Mutating an antibody against 7,8-dihydroneopterin aldolase

The target is 7,8-dihydroneopterin aldolase from Alkalilimnicola ehrlichii.

Target sequence: MSVGEFMDTVSIEGLRLATVIGVFEWEREVQQTLGLDLVLQVDIAAAASSDRLEDTVDYGALAADLAGFYQESRYQLVEALAEATAKRVLSRYPVVSTVTVRLAKPVKVPPAGNFDAVVTIARGRAAS

Starting antibody Fv, with its heavy chain (HC) and light chain (LC) each numbered sequentially: VH: EVQLVESGGGLIQPGGSLRLSCAASGFTFSKYSMSWVRQAPGKGLEWVSVITEDGDINYADSVKGRFTISRDNSKNTLYLQMSSLRAEDTAVYYCARDADTFFAYWGQGTMVTVSS VL: DIQMTQSPFTLSASVGDRVTITCRASQSVGLNVNWYQQKPGKAPKLLIYAAYLLFSGVPSRFSGSESGTDFTLTISSLQPEDFATYYCQQDYDDKDTFGQGTKVEIK

In silico complex, binder last:
Amino acid sequence: MSVGEFMDTVSIEGLRLATVIGVFEWEREVQQTLGLDLVLQVDIAAAASSDRLEDTVDYGALAADLAGFYQESRYQLVEALAEATAKRVLSRYPVVSTVTVRLAKPVKVPPAGNFDAVVTIARGRAAS
Amino acid sequence: EVQLVESGGGLIQPGGSLRLSCAASGFTFSKYSMSWVRQAPGKGLEWVSVITEDGDINYADSVKGRFTISRDNSKNTLYLQMSSLRAEDTAVYYCARDADTFFAYWGQGTMVTVSS
Amino acid sequence: DIQMTQSPFTLSASVGDRVTITCRASQSVGLNVNWYQQKPGKAPKLLIYAAYLLFSGVPSRFSGSESGTDFTLTISSLQPEDFATYYCQQDYDDKDTFGQGTKVEIK
Repeated sequence: MSVGEFMDTVSIEGLRLATVIGVFEWEREVQQTLGLDLVLQVDIAAAASSDRLEDTVDYGALAADLAGFYQESRYQLVEALAEATAKRVLSRYPVVSTVTVRLAKPVKVPPAGNFDAVVTIARGRAAS
Repeated sequence: EVQLVESGGGLIQPGGSLRLSCAASGFTFSKYSMSWVRQAPGKGLEWVSVITEDGDINYADSVKGRFTISRDNSKNTLYLQMSSLRAEDTAVYYCARDADTFFAYWGQGTMVTVSS
Repeated sequence: DIQMTQSPFTLSASVGDRVTITCRASQSVGLNVNWYQQKPGKAPKLLIYAAYLLFSGVPSRFSGSESGTDFTLTISSLQPEDFATYYCQQDYDDKDTFGQGTKVEIK
């Protein structure tokens, strides 16, 4: 393995995505804003050598694709949406070997107050 | 269609008591938080109280200890029992369906006037 | 307690004008700010929730934005039906504090 190949990543941090999410009846009627962080394991060496977008992740295009996906999504569980997000990234970006999805839902729960319910998952490809 | 209809407003003397009602229809009442919001003549909006679907309650400091919010899910009705009324409680009182944080649906309000 | 300071208190504008109304929270509230329109003798109507999300049926000329504790309602091209009073409201805590209101009047 070349230097940095095992540890190379491209990250998207602080992405805000509106979607229908949650189990309560009122949540089925409105959108809520989730925080999304992605860590994508990608061999940077190819893109660094070629200086070509097709050799890496077009993170602008990925962010736009996920915004559209979330606009149409109506999952109840943050876990389910996080899983769907990981699958979408891996299916659309062959250069990504592993995706880590951190999905944060702001919630209010008396008496606990305001907090984020956060799901973090990592998914790779089946052995290839 | 969501409908909220307030009633029970009127003229009352300071120190008096009054009970407001809000009849709800067009949604599953028991699954939503409900709030009272008031507006004094020529003034802005002031949140008064909330009761959640689970029965948790909160009040604005200005009414705490004097007002009691309650609900009857079998009648689809929200209540506000007001006591020890003051002139500054004079307002239109709105019933609002609370989507955990914001008020998408409002009644047309009922006027409460507290005057000698 | 969280204070919501709204400005201006009154604004004179003509049809077609771009109108901007500002609301400042006394502390961080995240995206927990909503905007309402109220016409005389009517109940308020929700326009914007979660600082920037347009409520169903609200025209696209309305938009919301935030920067830190500053929240802005913008009407891109004022229409005759937009002359009304506008309120911001925080919903970060369980006390749901409103701003004082901004009356948008015909010039």

Every structure here, and every gain, loss or tie, is a computational estimate rather than a measurement.

Round 1 makes two HC mutations, Y to D at position 32 and F to S at position 102. HC Y32 lies against the target's helical E25 and W26 and hydrogen bonds to E29, while HC F102 rests on the target's V30. The predicted effect is strongly negative, and the starting design remains the current lead. The variant cannot be placed on the target with confidence, so its contacts are unknown. Losing two aromatic rings and putting an acid near two glutamates could both hurt.

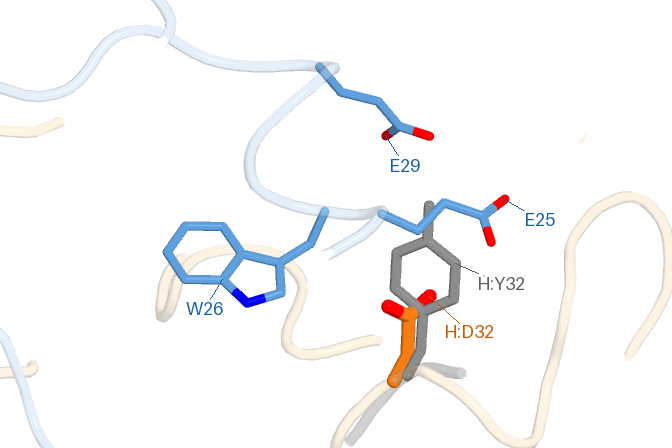
HC Y32D laid onto the earlier design's pose beside target E25, W26 and E29, with the old side chain in gray, the new one in orange and target residues in blue. Dashes in these pictures mark polar contacts in a single prediction; some don't hold up in repeat predictions, and the text doesn't count them.

Round 2 changes E to M at HC position 53, in CDR-H2, where the glutamate has no consistent contact with the target. The predicted effect is positive, making this the current lead. The methionine grazes the target's F24 and W26, and LC Y92 now leans on the target's N114. A flexible, nonpolar side chain probably suits those aromatic neighbors better than a charge does.

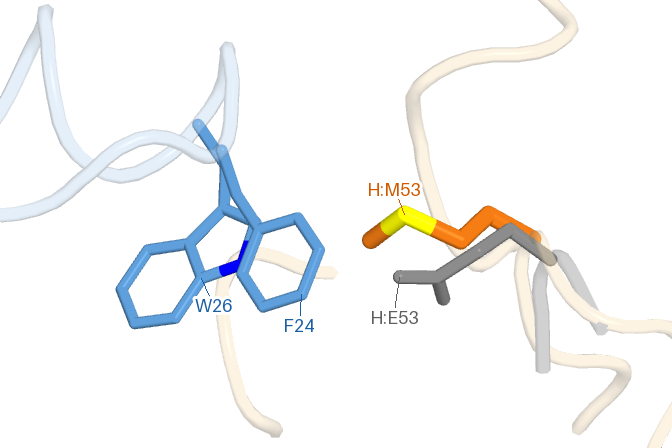
HC E53M with target F24 and W26.

Round 3 tries A to V at HC position 99, a CDR-H3 residue touching the target's W26. The predicted effect is neutral, so the alanine stays. Valine also touches W26, while LC Y92 stops leaning on the target's N114. The extra bulk seems to fit without adding anything useful.

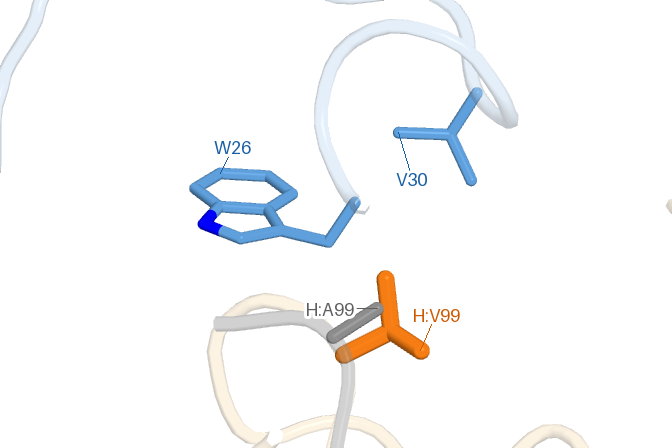
HC A99V with target W26 and V30.

Round 4 combines D to Y at HC position 56 with F to Y at LC position 55. Neither of these CDR2 residues reliably reaches the target. The pair has a positive predicted effect, and both mutations join the current lead. HC Y56 settles against the target's loop prolines P110 and P111, whereas LC Y55 stays out of contact. Aromatic rings stack well on proline, which makes the HC mutation the likelier contributor, though neither is tested alone.

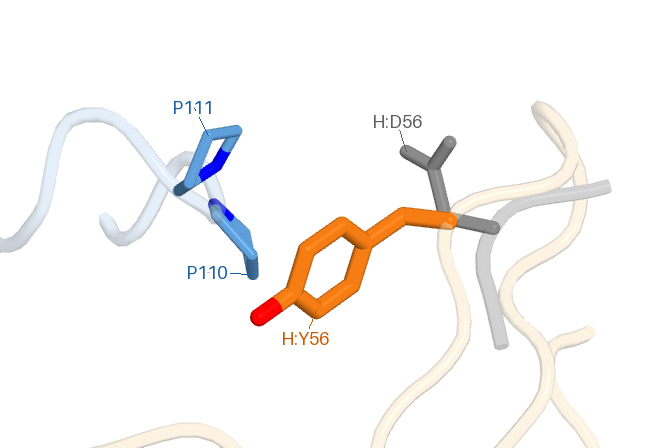
HC D56Y with target P110 and P111.

In round 5, D becomes L at HC position 98, a CDR-H3 site with no lasting target contact. The prediction is positive, and the leucine is carried forward in the current lead. It does not engage the target either, but the surrounding contacts shift. HC A99 trades the target's W26 for V30, HC T101 gains a hydrogen bond to K108, and HC Y32 adds side-chain packing with E29. LC Y92 again loses its packing against N114. The benefit may be indirect, through a reshaped loop or less negative charge near the target's acidic helix.

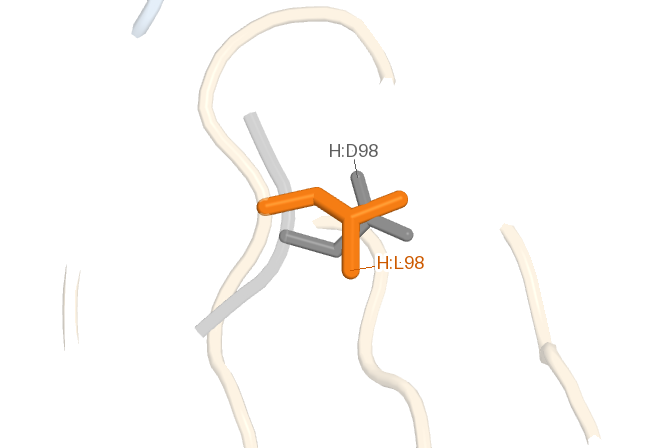
HC D98L, with no target residue close enough to draw.

Round 6 pairs Y to F at HC position 32 with D to F at LC position 91. HC Y32 contacts the target's E25, W26 and E29, with a hydrogen bond to the last. LC D91, in CDR-L3, holds the target's K108 through a salt bridge and a backbone hydrogen bond. Here the predicted effect is negative by a wide margin, and both mutations are dropped.

HC F32 keeps E25 and W26 but lets go of E29, and LC F91 retains only the backbone bond. The hydrogen bond from HC T101 to K108 also disappears, as does a salt bridge between HC K31 and the target's E25. A new backbone bond from LC D93 to K108 and some shuffled packing evidently do not compensate. Depriving the lysine of its acidic partner is a plausible cause, but this round cannot separate the two mutations.

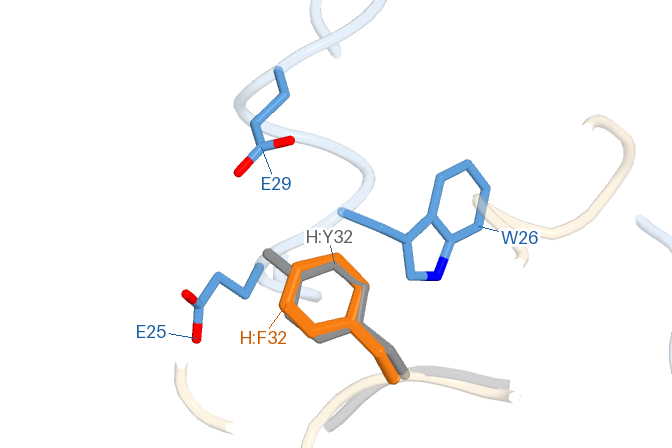
HC Y32F with target E25, W26 and E29.

Round 7 swaps D for S at LC position 93, which has no regular target contact in the current lead. The prediction is essentially unchanged, and the aspartate is kept. Serine makes no contact either, suggesting that this CDR-L3 charge matters little.

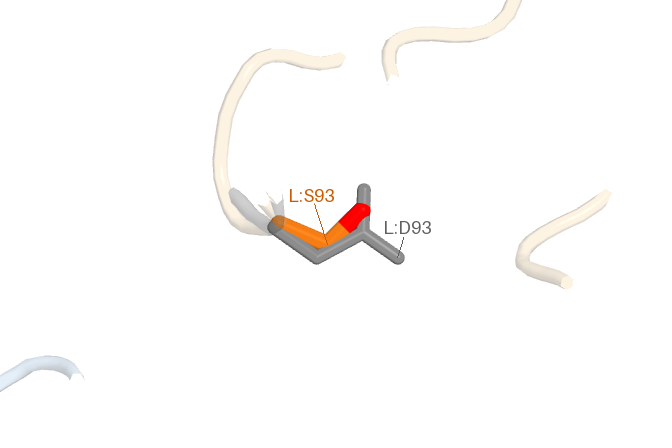
LC D93S, with no target residue close enough to draw.

Round 8 changes F to M at HC position 103, a CDR-H3 residue that does not engage the target. The predicted effect is neutral and the current lead stands. Methionine also stays clear of the target, and presumably fills the ring's place within the antibody well enough.

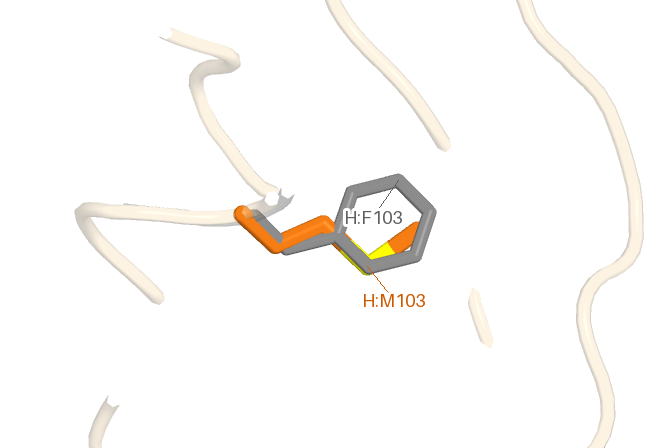
HC F103M, with no target residue close enough to draw.

Round 9 changes Y to F at both HC position 32 and LC position 92. HC Y32 sits against the target's E25, W26 and E29 and hydrogen bonds to E29, while LC Y92 makes a backbone hydrogen bond to the target's N114. Together they have a neutral predicted effect, and neither is adopted. HC F32 still touches the same residues, and LC F92 preserves the backbone bond. The hydrogen bond to E29 and the salt bridge from HC K31 to E25 are lost at no evident cost. Since HC F32 is tolerated here, LC D91F becomes the main suspect for round 6.

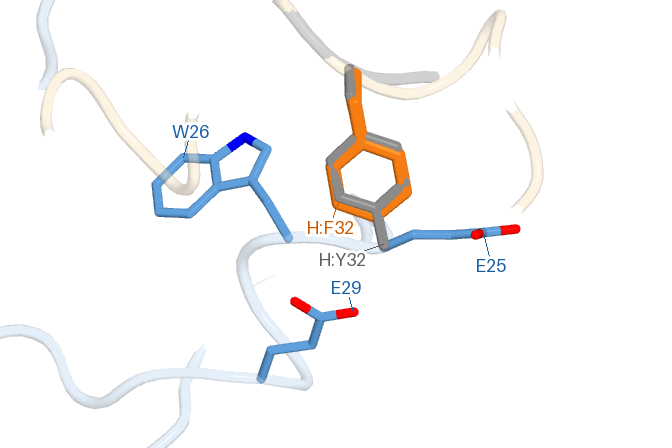
HC Y32F with target E25, W26 and E29.

Round 10 brings Y to H at HC position 56 and L to V at LC position 53. HC Y56 covers the target's P110 and P111, and LC L53, in CDR-L2, lies against the target's Q31. The predicted effect is negative, so the current lead is retained. HC H56 reaches only P110, and LC V53 merely brushes the target's A18, Q31 and T33. HC K31 loses its salt bridge too. Both replacements are smaller, so thinner packing at either site could explain the result.

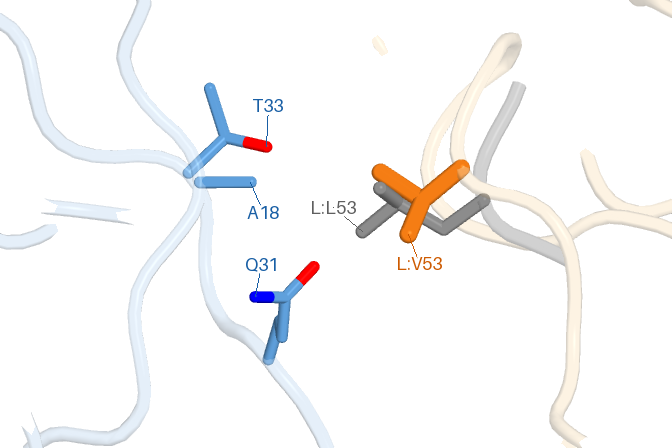
LC L53V with target A18, Q31 and T33.

Round 11 takes Y to F at LC position 92 on its own, at the residue bonded through the backbone to the target's N114. The predicted effect is neutral, leaving tyrosine in place. Phenylalanine keeps that bond, as expected for an interaction that does not use the hydroxyl.

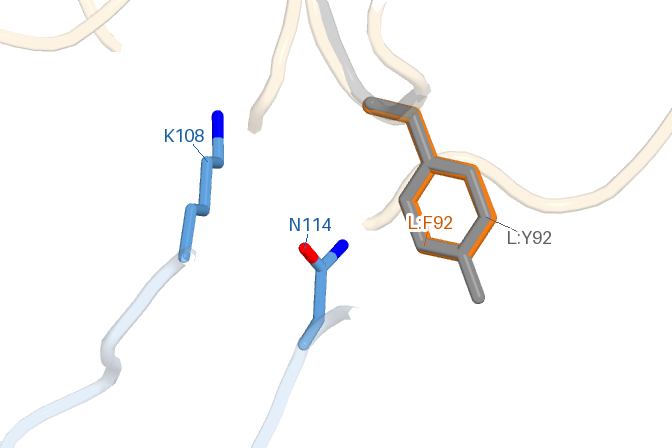
LC Y92F with target K108 and N114.

Round 12 tries L to I at LC position 31, where CDR-L1 meets the target's strand residues R16 and T33. The prediction shows no appreciable change, and leucine stays. Isoleucine holds on to T33 but not R16, so this particular contact with the arginine appears dispensable.

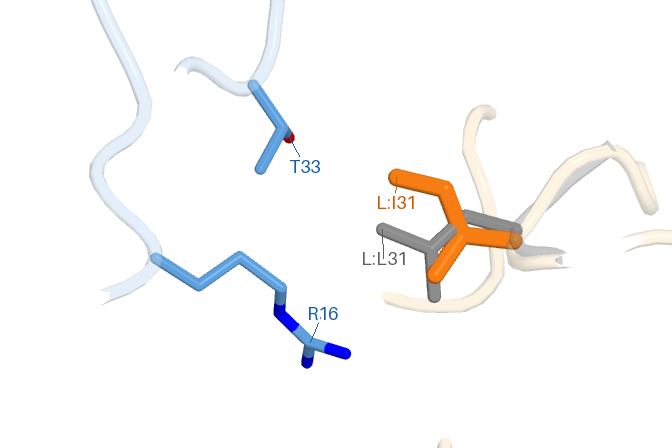
LC L31I with target R16 and T33.

Round 13 changes Y to W at LC position 52, a CDR-L2 residue hydrogen bonded to the target's T33. The predicted effect is neutral, and the mutation is set aside. Tryptophan keeps a hydrogen bond to T33 and spreads over the target's R16, A18 and T33, while LC L31 loses touch with R16. The larger ring may partly be taking over surface its neighbor already covered.

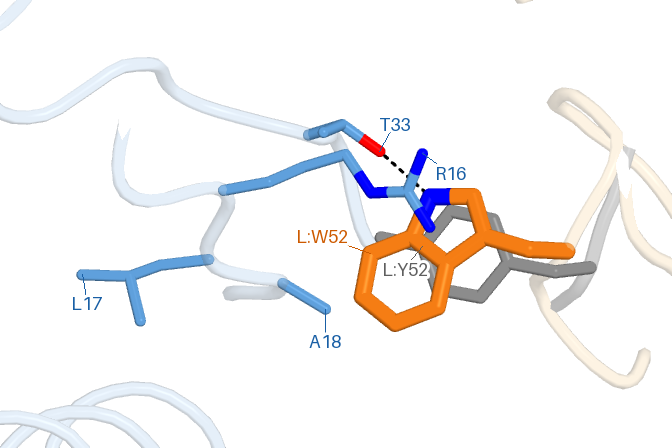
LC Y52W with target R16, L17, A18 and T33.

Round 14 combines F to Y at HC position 102 with L to V at LC position 53. The old residues rest on the target's adjacent loop residues V30 and Q31, respectively. A large negative effect is predicted, and the current lead is unchanged. HC Y102 only skims V30, and LC V53 only skims Q31 and T33. LC Y52 loses its hydrogen bond to T33, and HC K31 its salt bridge to E25. The added hydroxyl may fit poorly in a nonpolar spot while valine falls short of the loop. LC V53 appears in both this round and round 10, but never alone, so its share of the loss is uncertain.

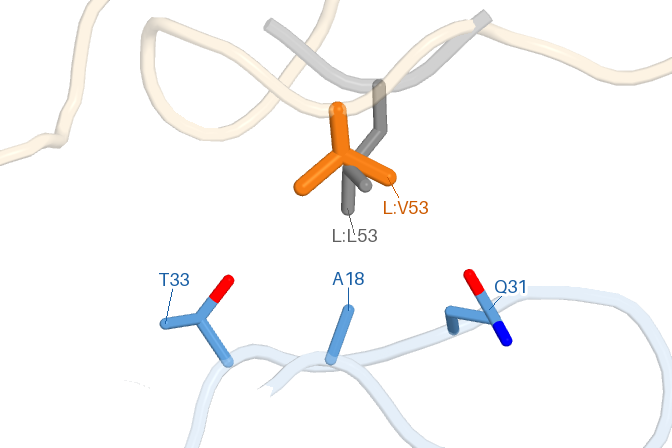
LC L53V with target A18, Q31 and T33.

The best design overall is the one from round 5, carrying HC E53M, D56Y and D98L together with LC F55Y. It is predicted to be far better than the start, and its interface is modelled with confidence.

Its sequence: VH: EVQLVESGGGLIQPGGSLRLSCAASGFTFSKYSMSWVRQAPGKGLEWVSVITMDGYINYADSVKGRFTISRDNSKNTLYLQMSSLRAEDTAVYYCARLADTFFAYWGQGTMVTVSS VL: DIQMTQSPFTLSASVGDRVTITCRASQSVGLNVNWYQQKPGKAPKLLIYAAYLLYSGVPSRFSGSESGTDFTLTISSLQPEDFATYYCQQDYDDKDTFGQGTKVEIK

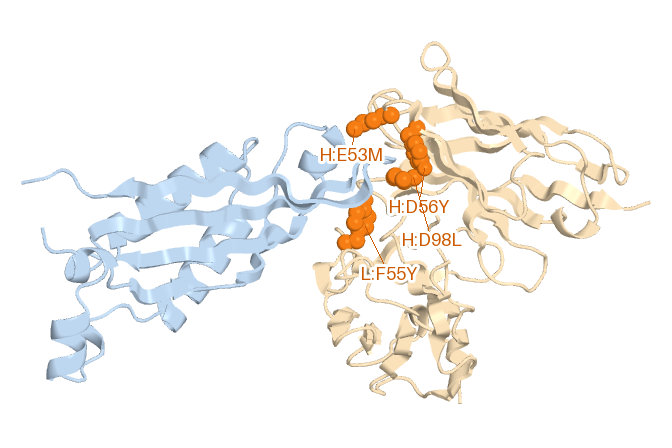
The whole final complex, with the target in pale blue, the antibody in pale orange and side chains that differ from the start as orange spheres.

For this target, the predictions favor nonpolar or aromatic side chains at the exposed hydrophobic patches: methionine at HC 53 beside the target's F24, tyrosine at HC 56 over P110 and P111, and phenylalanine at HC 102 on V30. They also favor an aromatic ring at HC 32 against the target's helix, and leucine over aspartate at HC 98. Along the target's Q31 and T33, the best design uses LC L53 and hydrogen bonds from LC Y49 and Y52.

Charges appear most useful where they have a partner. LC D91 pairs with the target's K108, supported by hydrogen bonds from HC T101 and LC N32. HC R97 with the target's E29 and LC E66 with R16 follow the same pattern, though neither is tested.

The conservative swaps tried at HC 99 and 103 and at LC 31, 52, 92 and 93 make little predicted difference. The things to avoid, each inferred from paired mutations, are removing the acid at LC 91, shrinking LC 53 or HC 56, making HC 102 more polar, and trading the ring at HC 32 for an acid.